Designing an antibody Fv against a HicB-like antitoxin

The binder covers a patch of a HicB-like antitoxin domain-containing protein where a short helix leads into an acidic loop, beside strands bearing hydrophobic and basic side chains.

Target sequence: MQYPLYVRRDADSGFRASFPDLPRAVTRGHSFDELKRNAQEVVELMYDRSEQLIPAPTSNTSELQSLDLDDGQGIWTFIEINLTRVTSKAVSVQFSLPESLLQRVDAATKERHSTRTAFFTLAALHELGNWN

Starting Fv: VH: QVQLVQSGAEVKKPGASVKVSCKAFGYTFISFRIHWVRQAPGQGLEWVGWINPKKGLTNYAQKFQGRVTMTRDTSISTAYMELSRLRSDDTAVYYCARLLQLQNVFDIWGQGTMVTVSS VL: DIQMTQSPSSVSASVGDRVTIACRASESIMDYLNWYQQRPGKAPQLLIYAADELYSGVPSRFSGSGSGTDFTLTINSLQPEDFATYYCQQAMFGRATFGGGTKLEIK

A model of the two together, with the target as the first chain:
Amino acid sequence: MQYPLYVRRDADSGFRASFPDLPRAVTRGHSFDELKRNAQEVVELMYDRSEQLIPAPTSNTSELQSLDLDDGQGIWTFIEINLTRVTSKAVSVQFSLPESLLQRVDAATKERHSTRTAFFTLAALHELGNWN
Amino acid sequence: QVQLVQSGAEVKKPGASVKVSCKAFGYTFISFRIHWVRQAPGQGLEWVGWINPKKGLTNYAQKFQGRVTMTRDTSISTAYMELSRLRSDDTAVYYCARLLQLQNVFDIWGQGTMVTVSS
Amino acid sequence: DIQMTQSPSSVSASVGDRVTIACRASESIMDYLNWYQQRPGKAPQLLIYAADELYSGVPSRFSGSGSGTDFTLTINSLQPEDFATYYCQQAMFGRATFGGGTKLEIK
């Protein structure tokens, strides 16, 4: 599915991009190809942990051209997002932890206003290294 | 149907100002930036700047900073370019053009306004 | 600003000839390059956008190619109406810049 993406130069000789339809999704890269790969990963990360439906892409060109996001300093591109790689279905897993470790996780999630699921998802991504 | 119509030719003395108008027809004026491009006799196209009609935001080429002012009146779908402290080398045809921001093209151009600066 | 260098500055050619016009950007603009045609006394008109996409109503004898910094416009069989000046224009960023133009004259 084609989503509009607004791309600006970034401070480190790279690019930073925003989805008008996904206002919290921000992606970065040193080339447009890297931007596009990272954009797919950001969408997967945001909606793999969400009960909300992915917003439909805005296709109205007049609406896109009038958005405040377009400050004249960037360029528009369109990106294919593979929505079949995003699931709303939770898979239940079962494992055991030391009780004191779980208490520390629960304290951290309470402070962050988050959940055990969010905590362990992020931890798993960090252990995998490059967000594979 | 979709067009930009500019004001008529102007003759000015050095040191004066000129204000060129560009009226839009057949489309939603505030949805597209308007660029200004000039062409001296026998010479190439030179970008002057743009205006975003929705918010009045402008961006000027460095050469024109301090001498050019771009404005608009959204109630009559009209953009303006004012150039002050005119010199003989400001003699040119001044074009307005609509930017299609998604394709980054100037798809519709005004007919041009000849501005002649002579003593 | 990105500078656009266009060559040659003029070309003399006959009806039916094949003509190529070159345009070079001072830094990579990927495929965000446009070509305009300007007939004498007229405003410029869009011919080609995104380096190689023909604008609506443009004859197929016009073609564009290139990416990065080096681009060409080709007219495969010149017609009498093609004697005009041609401009390239970078479109990657919100500040437009034009090449110096190539005047195509009848021989």
């Amino acid at each position: 599915m084609q989503y509009p993406l607004y791309v600006r130069r970034d401070a480190d000789s790279g690019f930073r991009a925003s989805f008008p339809d996904l206002p919290r999704a921000v992606t970065r890269g040193h080339s447009f190809d890297e931007l596009k790969r990272n954009a797919q990963e950001v969408v997967e990360l945001m909606y793999d942990r969400s009960e909300q439906l992915i917003p439909a892409p805005t296709s109205n060109t007049s609406e896109l051209q009038s958005l405040d996001l377009d400050d004249g300093q960037g360029i528009w591109t369109f990106i294919e997002i593979n929505l079949t790689r995003v699931t709303s279905k939770a898979v239940s897993v079962q494992f055991s932890l030391p009780e004191s470790l779980l208490q520390r996780v629960d304290a951290a999630t309470k402070e962050r206003h988050s959940t055990r699921t969010a905590f362990f998802t992020l931890a798993a991504l960090h252990e995998l290294g490059n967000w594979n | 149907q979709v067009q930009l119509v500019q004001s008529g030719a102007e003759v000015k003395k050095p040191g004066a100002s000129v204000k060129v108008s560009c009226k839009a027809f057949g489309y939603t004026f505030i949805s597209f930036r308007i660029h200004w491009v000039r062409q001296a006799p026998g010479q190439g196209l030179e970008w002057v700047g743009w205006i975003n009609p929705k918010k009045g935001l402008t961006n000027y080429a460095q050469k024109f900073q301090g001498r050019v002012t771009m404005t608009r009146d959204t109630s009559i779908s009209t953009a303006y370019m004012e150039l002050s402290r005119l010199r003989s080398d400001d003699t040119a045809v001044y074009y307005c053009a609509r930017l299609l921001q998604l394709q980054n093209v100037f798809d519709i151009w005004g007919q041009g306004t000849m501005v002649t600066v002579s003593s | 600003d990105i500078q656009m260098t266009q060559s040659p500055s003029s070309v003399s050619a006959s009806v039916g000839d094949r003509v190529t016009i070159a345009c070079r950007a001072s830094e990579s603009i990927m495929d965000y390059l446009n070509w305009y045609q300007q007939r004498p006394g007229k405003a410029p008109q869009l011919l080609i956008y995104a380096a190689d996409e023909l604008y609506s109503g443009v004859p197929s004898r016009f073609s564009g190619s290139g990416s990065g910094t080096d681009f060409t416009l080709t007219i495969n069989s010149l017609q009498p109406e093609d004697f005009a000046t041609y401009y390239c224009q970078q479109a990657m960023f919100g500040r437009a810049t034009f090449g110096g133009g190539t005047k195509l004259e009848i021989k």

Binder residues carry H: for the heavy chain or L: for the light chain, and target residues have no prefix. Numbering is sequential along each chain. Each variant is compared with the reference, the best design so far. All structures and outcomes here are computed predictions, unverified by measurement.

1. The first variant is H:N59→S + L:F93→D. H:N59 in CDR-H2 only grazes Q73, while L:F93 in CDR-L3 lies against R9. It seems that this pair, placed in the reference, is unfavorable to predicted binding. No reliable pose emerges, so the new contacts are unknown. Aspartate could in principle pair with R9, but may be a poor substitute for a ring covering the arginine.

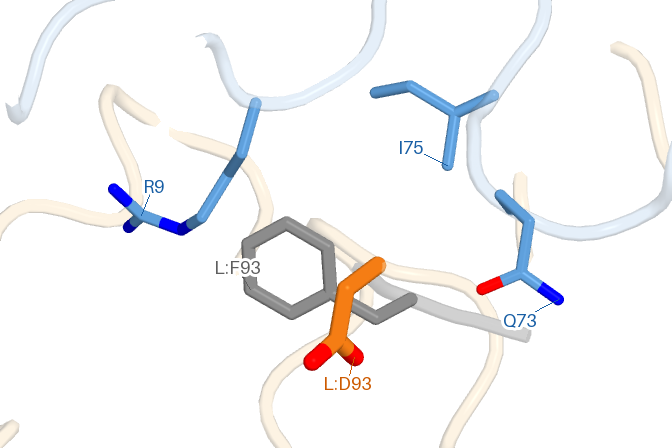
L:F93→D beside R9, Q73 and I75, with the old side chain gray, the new one orange and target residues blue. Dashes in these pictures mark polar contacts in a single prediction; the description keeps to bonds found in a majority of the models.

2. In H:L102→I + L:F93→S, the ring against R9 is replaced along with the CDR-H3 leucine nestled among T61, L64, Q65 and W76. When these edits enter the reference, predicted binding declines. The binder's placement is uncertain. Both variants lacking L:F93 fare worse, which suggests that the ring matters, although neither isolates it.

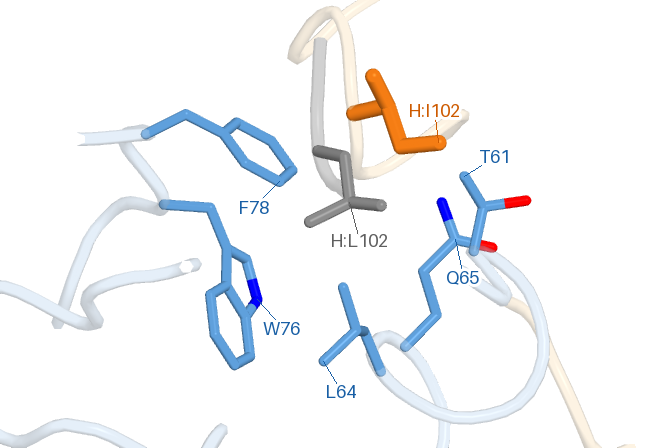
H:L102→I, overlaid on the reference pose, with T61, L64, Q65, W76 and F78.

3. H:S31→E + H:R33→F alters CDR-H1, where H:S31 brushes Q65 and S66, and H:R33 forms a salt bridge with D70 and rests on G72. Introducing the pair keeps predicted affinity about the same, and the reference stands. H:E31 hydrogen-bonds to S62, H:F33 lies over D71 and G72, and L:F93 reaches V7. These gains may offset the loss of the D70 salt bridge and of another between H:K54 and D68.

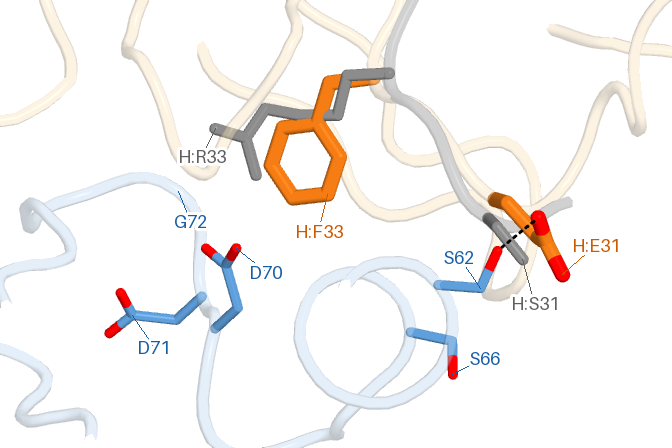
H:S31→E + H:R33→F with S62, S66, D70, D71 and G72.

4. H:W50→S + L:M30→Y replaces a CDR-H2 tryptophan resting on G72 and a CDR-L1 methionine touching F32. The pair seems inconsequential for modelled binding and is not kept. H:S50 makes no lasting contact, whereas L:Y30 both leans on F32 and hydrogen-bonds to its backbone. Elsewhere, H:R33 bonds to the D70 backbone, L:Y32 meets F32, and H:K55 presses against D68 as H:K54 loses its salt bridge there. Gains and losses plausibly cancel.

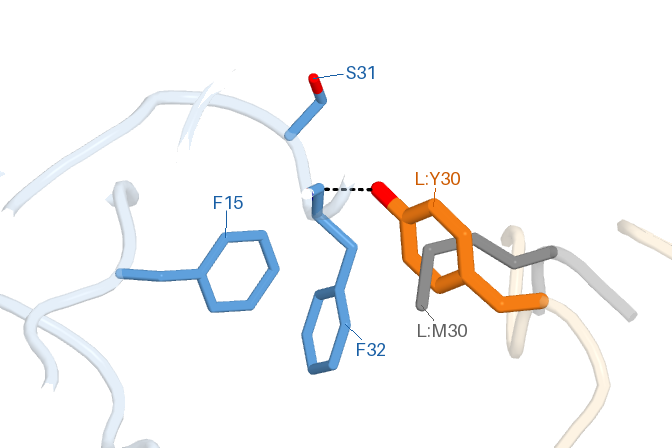
L:M30→Y with the target's F15, S31 and F32.

5. H:Q101→T + H:L102→I changes neighbors in CDR-H3. Both touch Q65, and the leucine also meets T61, L64 and W76. When they are introduced into the reference, binding is predicted to decline. There is no dependable structure to inspect. Isoleucine now appears in two setbacks, so its shape may fit poorly, but its partner edits could be responsible.

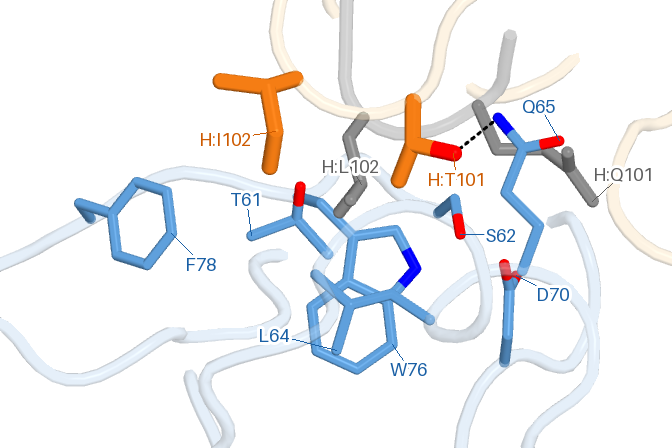
H:Q101→T + H:L102→I with T61, S62, L64, Q65, D70, W76 and F78.

6. L:M30→V + L:Y32→R edits the CDR-L1 residues that contact F32 and I75, respectively. Introducing them leaves expected affinity roughly unchanged, so the reference stays. L:V30 has no stable contact, and the salt bridge from H:K54 to D68 is lost. L:R32 stays against I75 and adds a hydrogen bond to the W76 backbone, which may compensate.

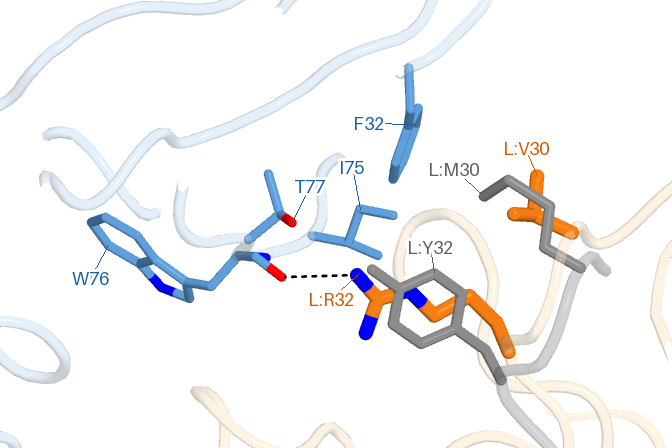
L:M30→V + L:Y32→R with F32, I75, W76 and T77.

7. In H:I30→T + H:Q101→S, the CDR-H1 isoleucine has no persistent target contact, and the glutamine lies against Q65. This combination appears unfavorable to computed binding. The pose is unresolved, so contacts cannot explain the decline or assign it to either edit.

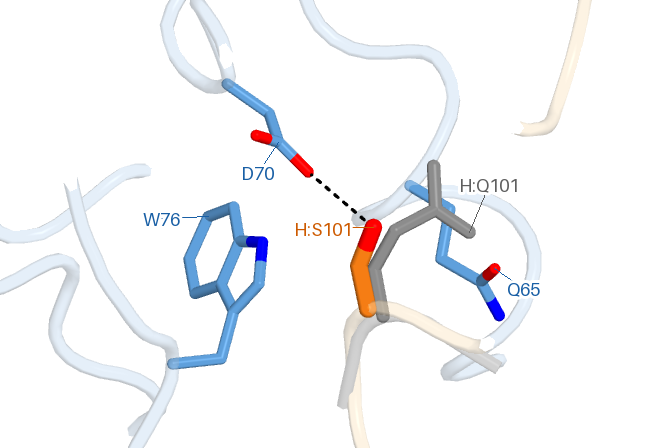
H:Q101→S with Q65, D70 and W76.

8. H:L102→V + L:M30→E shortens the leucine among T61, L64, Q65 and W76 and puts a charge in place of the methionine on F32. When the pair enters the reference, predicted binding improves, and this variant becomes the reference. H:V102 contacts T61, L64, W76 and now F78, while its backbone hydrogen-bonds to Q65. L:E30 still touches F32. New contacts also join H:N104 to I75, L:Y32 to F32 and L:F93 to V7. The smaller valine may let the loop settle closer, though the two edits cannot be credited separately.

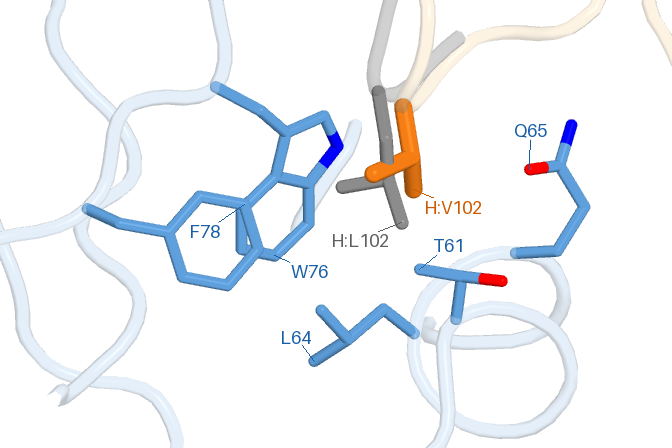
H:L102→V with T61, L64, Q65, W76 and F78.

9. Next comes H:Q101→S + L:D31→E. In the current reference H:Q101 both touches and hydrogen-bonds to Q65, while L:D31 in CDR-L1 makes no regular contact. Introducing these edits raises predicted affinity, and both are carried forward. H:S101 bonds to Q65 through its backbone and also hydrogen-bonds to D70, H:K54 regains a bond to the S66 backbone, and L:E31 remains unengaged. The same serine accompanies a decline in variant 7, so its value may depend on the neighboring valine, or the partner edits may make the difference.

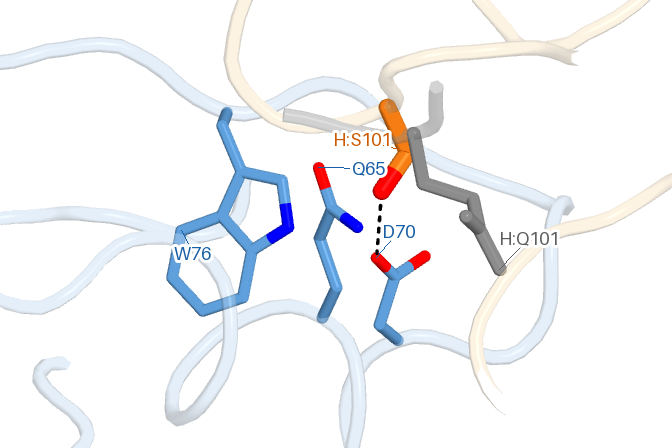
H:Q101→S beside Q65, D70 and W76.

10. H:S101→G + H:N104→D removes the side chain of the serine bonded to Q65 and D70 and adds a charge where CDR-H3 meets I75. In the reference, the pair seems strongly unfavorable to predicted binding. No trustworthy pose results. Glycine lacks the hydroxyl and may loosen the loop, while aspartate may be costly to bury against isoleucine.

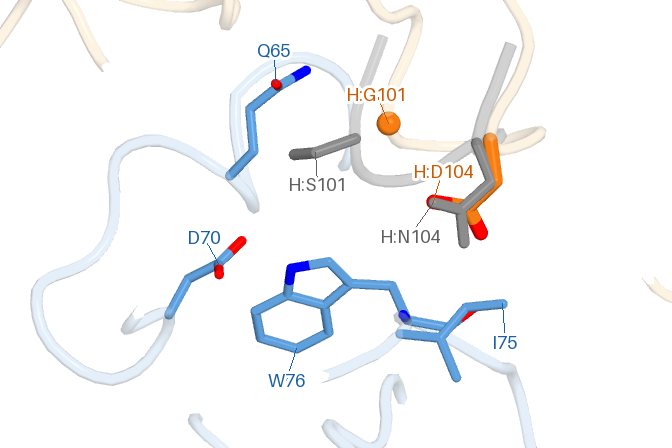
H:S101→G + H:N104→D with Q65, D70, I75 and W76.

11. H:F32→H + L:E30→M swaps the CDR-H1 ring lying on Q65 and restores methionine where glutamate touches the target's F32. When both are introduced, modelled binding declines sharply. The complex cannot be placed with confidence. The more polar histidine may cover Q65 less well, or the glutamate may contribute more than its contact suggests.

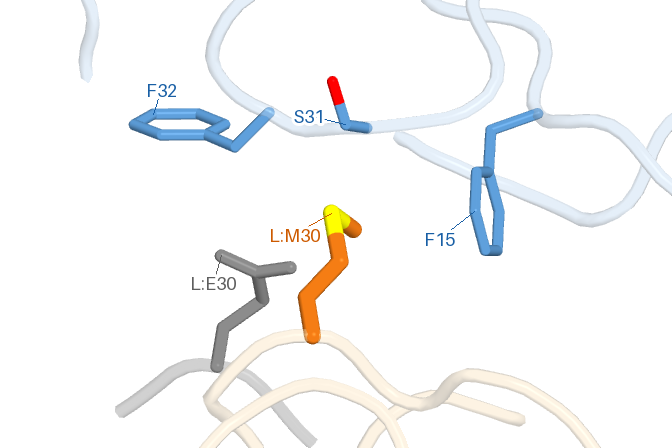
L:E30→M with the target's F15, S31 and F32.

12. H:S31→T + H:L100→V changes residues in CDR-H1 and CDR-H3 that each just skim Q65. Introducing them raises computed affinity, giving a new reference. The H:T31 backbone hydrogen-bonds to Q65, while H:V100 only brushes T61 and Q65. Both new side chains are β-branched, so they may help by steadying the loops against the helix.

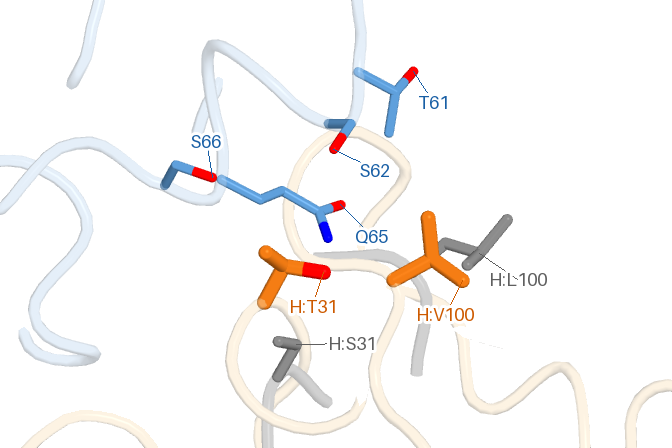
H:S31→T + H:L100→V with T61, S62, Q65 and S66.

13. H:V102→F + L:Y32→F enlarges the valine seated among T61, L64, Q65, W76 and F78. It also removes the hydroxyl of a tyrosine that touches F32 and I75 and hydrogen-bonds to T77. These edits appear highly unfavorable to predicted binding. Both new rings keep the same packing partners, but the backbone bond to Q65 and the bond to T77 vanish. H:F32 also leaves Q65, and H:R33 loses its bond to the D70 backbone. The bulk of H:F102 probably props the heavy chain away.

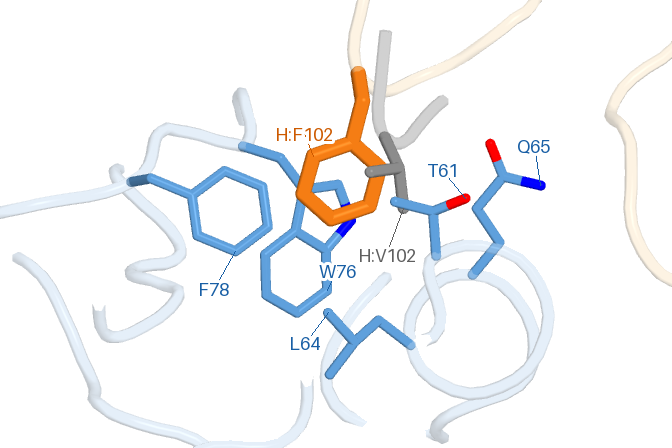
H:V102→F with T61, L64, Q65, W76 and F78.

14. L:Y32→F + L:D52→S pairs the same tyrosine edit, beside F32, I75 and T77, with one at a CDR-L2 position lacking any consistent contact. When they enter the reference, predicted binding holds steady, and neither is kept. L:F32 retains its packing without the T77 bond, and L:S52 stays unengaged. That bond therefore looks dispensable, which points to H:V102→F as the likely cause of the drop in variant 13.

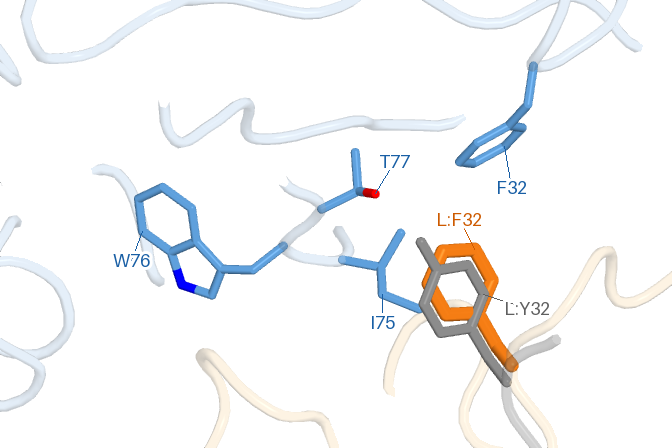
L:Y32→F with the target's F32, I75, W76 and T77.

The best design overall is variant 12, carrying H:S31→T + H:L100→V + H:Q101→S + H:L102→V + L:M30→E + L:D31→E. It is predicted to bind far better than the start, with moderate confidence in the modelled interface.

Final Fv: VH: QVQLVQSGAEVKKPGASVKVSCKAFGYTFITFRIHWVRQAPGQGLEWVGWINPKKGLTNYAQKFQGRVTMTRDTSISTAYMELSRLRSDDTAVYYCARLVSVQNVFDIWGQGTMVTVSS VL: DIQMTQSPSSVSASVGDRVTIACRASESIEEYLNWYQQRPGKAPQLLIYAADELYSGVPSRFSGSGSGTDFTLTINSLQPEDFATYYCQQAMFGRATFGGGTKLEIK

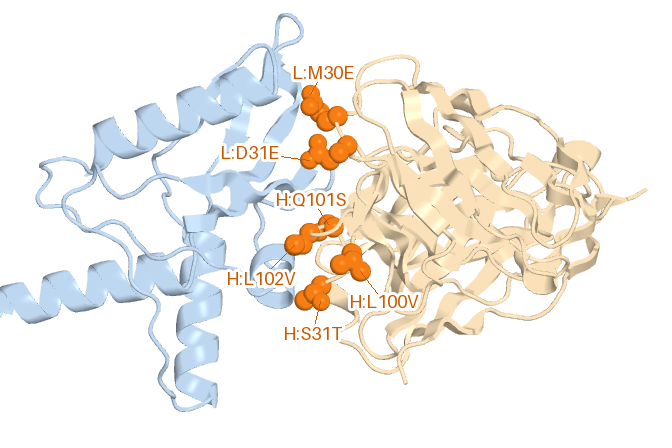
The final complex, with the target pale blue, the binder pale orange and side chains that differ from the start as orange spheres.

The predictions favor a compact hydrophobic residue, valine, at H:102 against T61, L64, W76 and F78. Around it, they favor backbone hydrogen bonds to Q65 from H:T31, H:S101 and H:V102, with the H:F32 ring alongside. The acidic loop is met by the positive charges of H:R33, H:K54 and H:K55 and the small polar H:S101, although individual salt bridges appear exchangeable for other contacts. On the light chain, the favored design has glutamate at L:30 beside F32, a ring at L:32 covering I75, where arginine also seems tolerated, and phenylalanine at L:93 against V7, R8, R9, F15 and F32. With the caution that every edit is tested in a pair, the predictions argue against a bulky ring or isoleucine at H:102, glycine at H:101, aspartate at H:104, histidine at H:32 and small polar residues at L:93.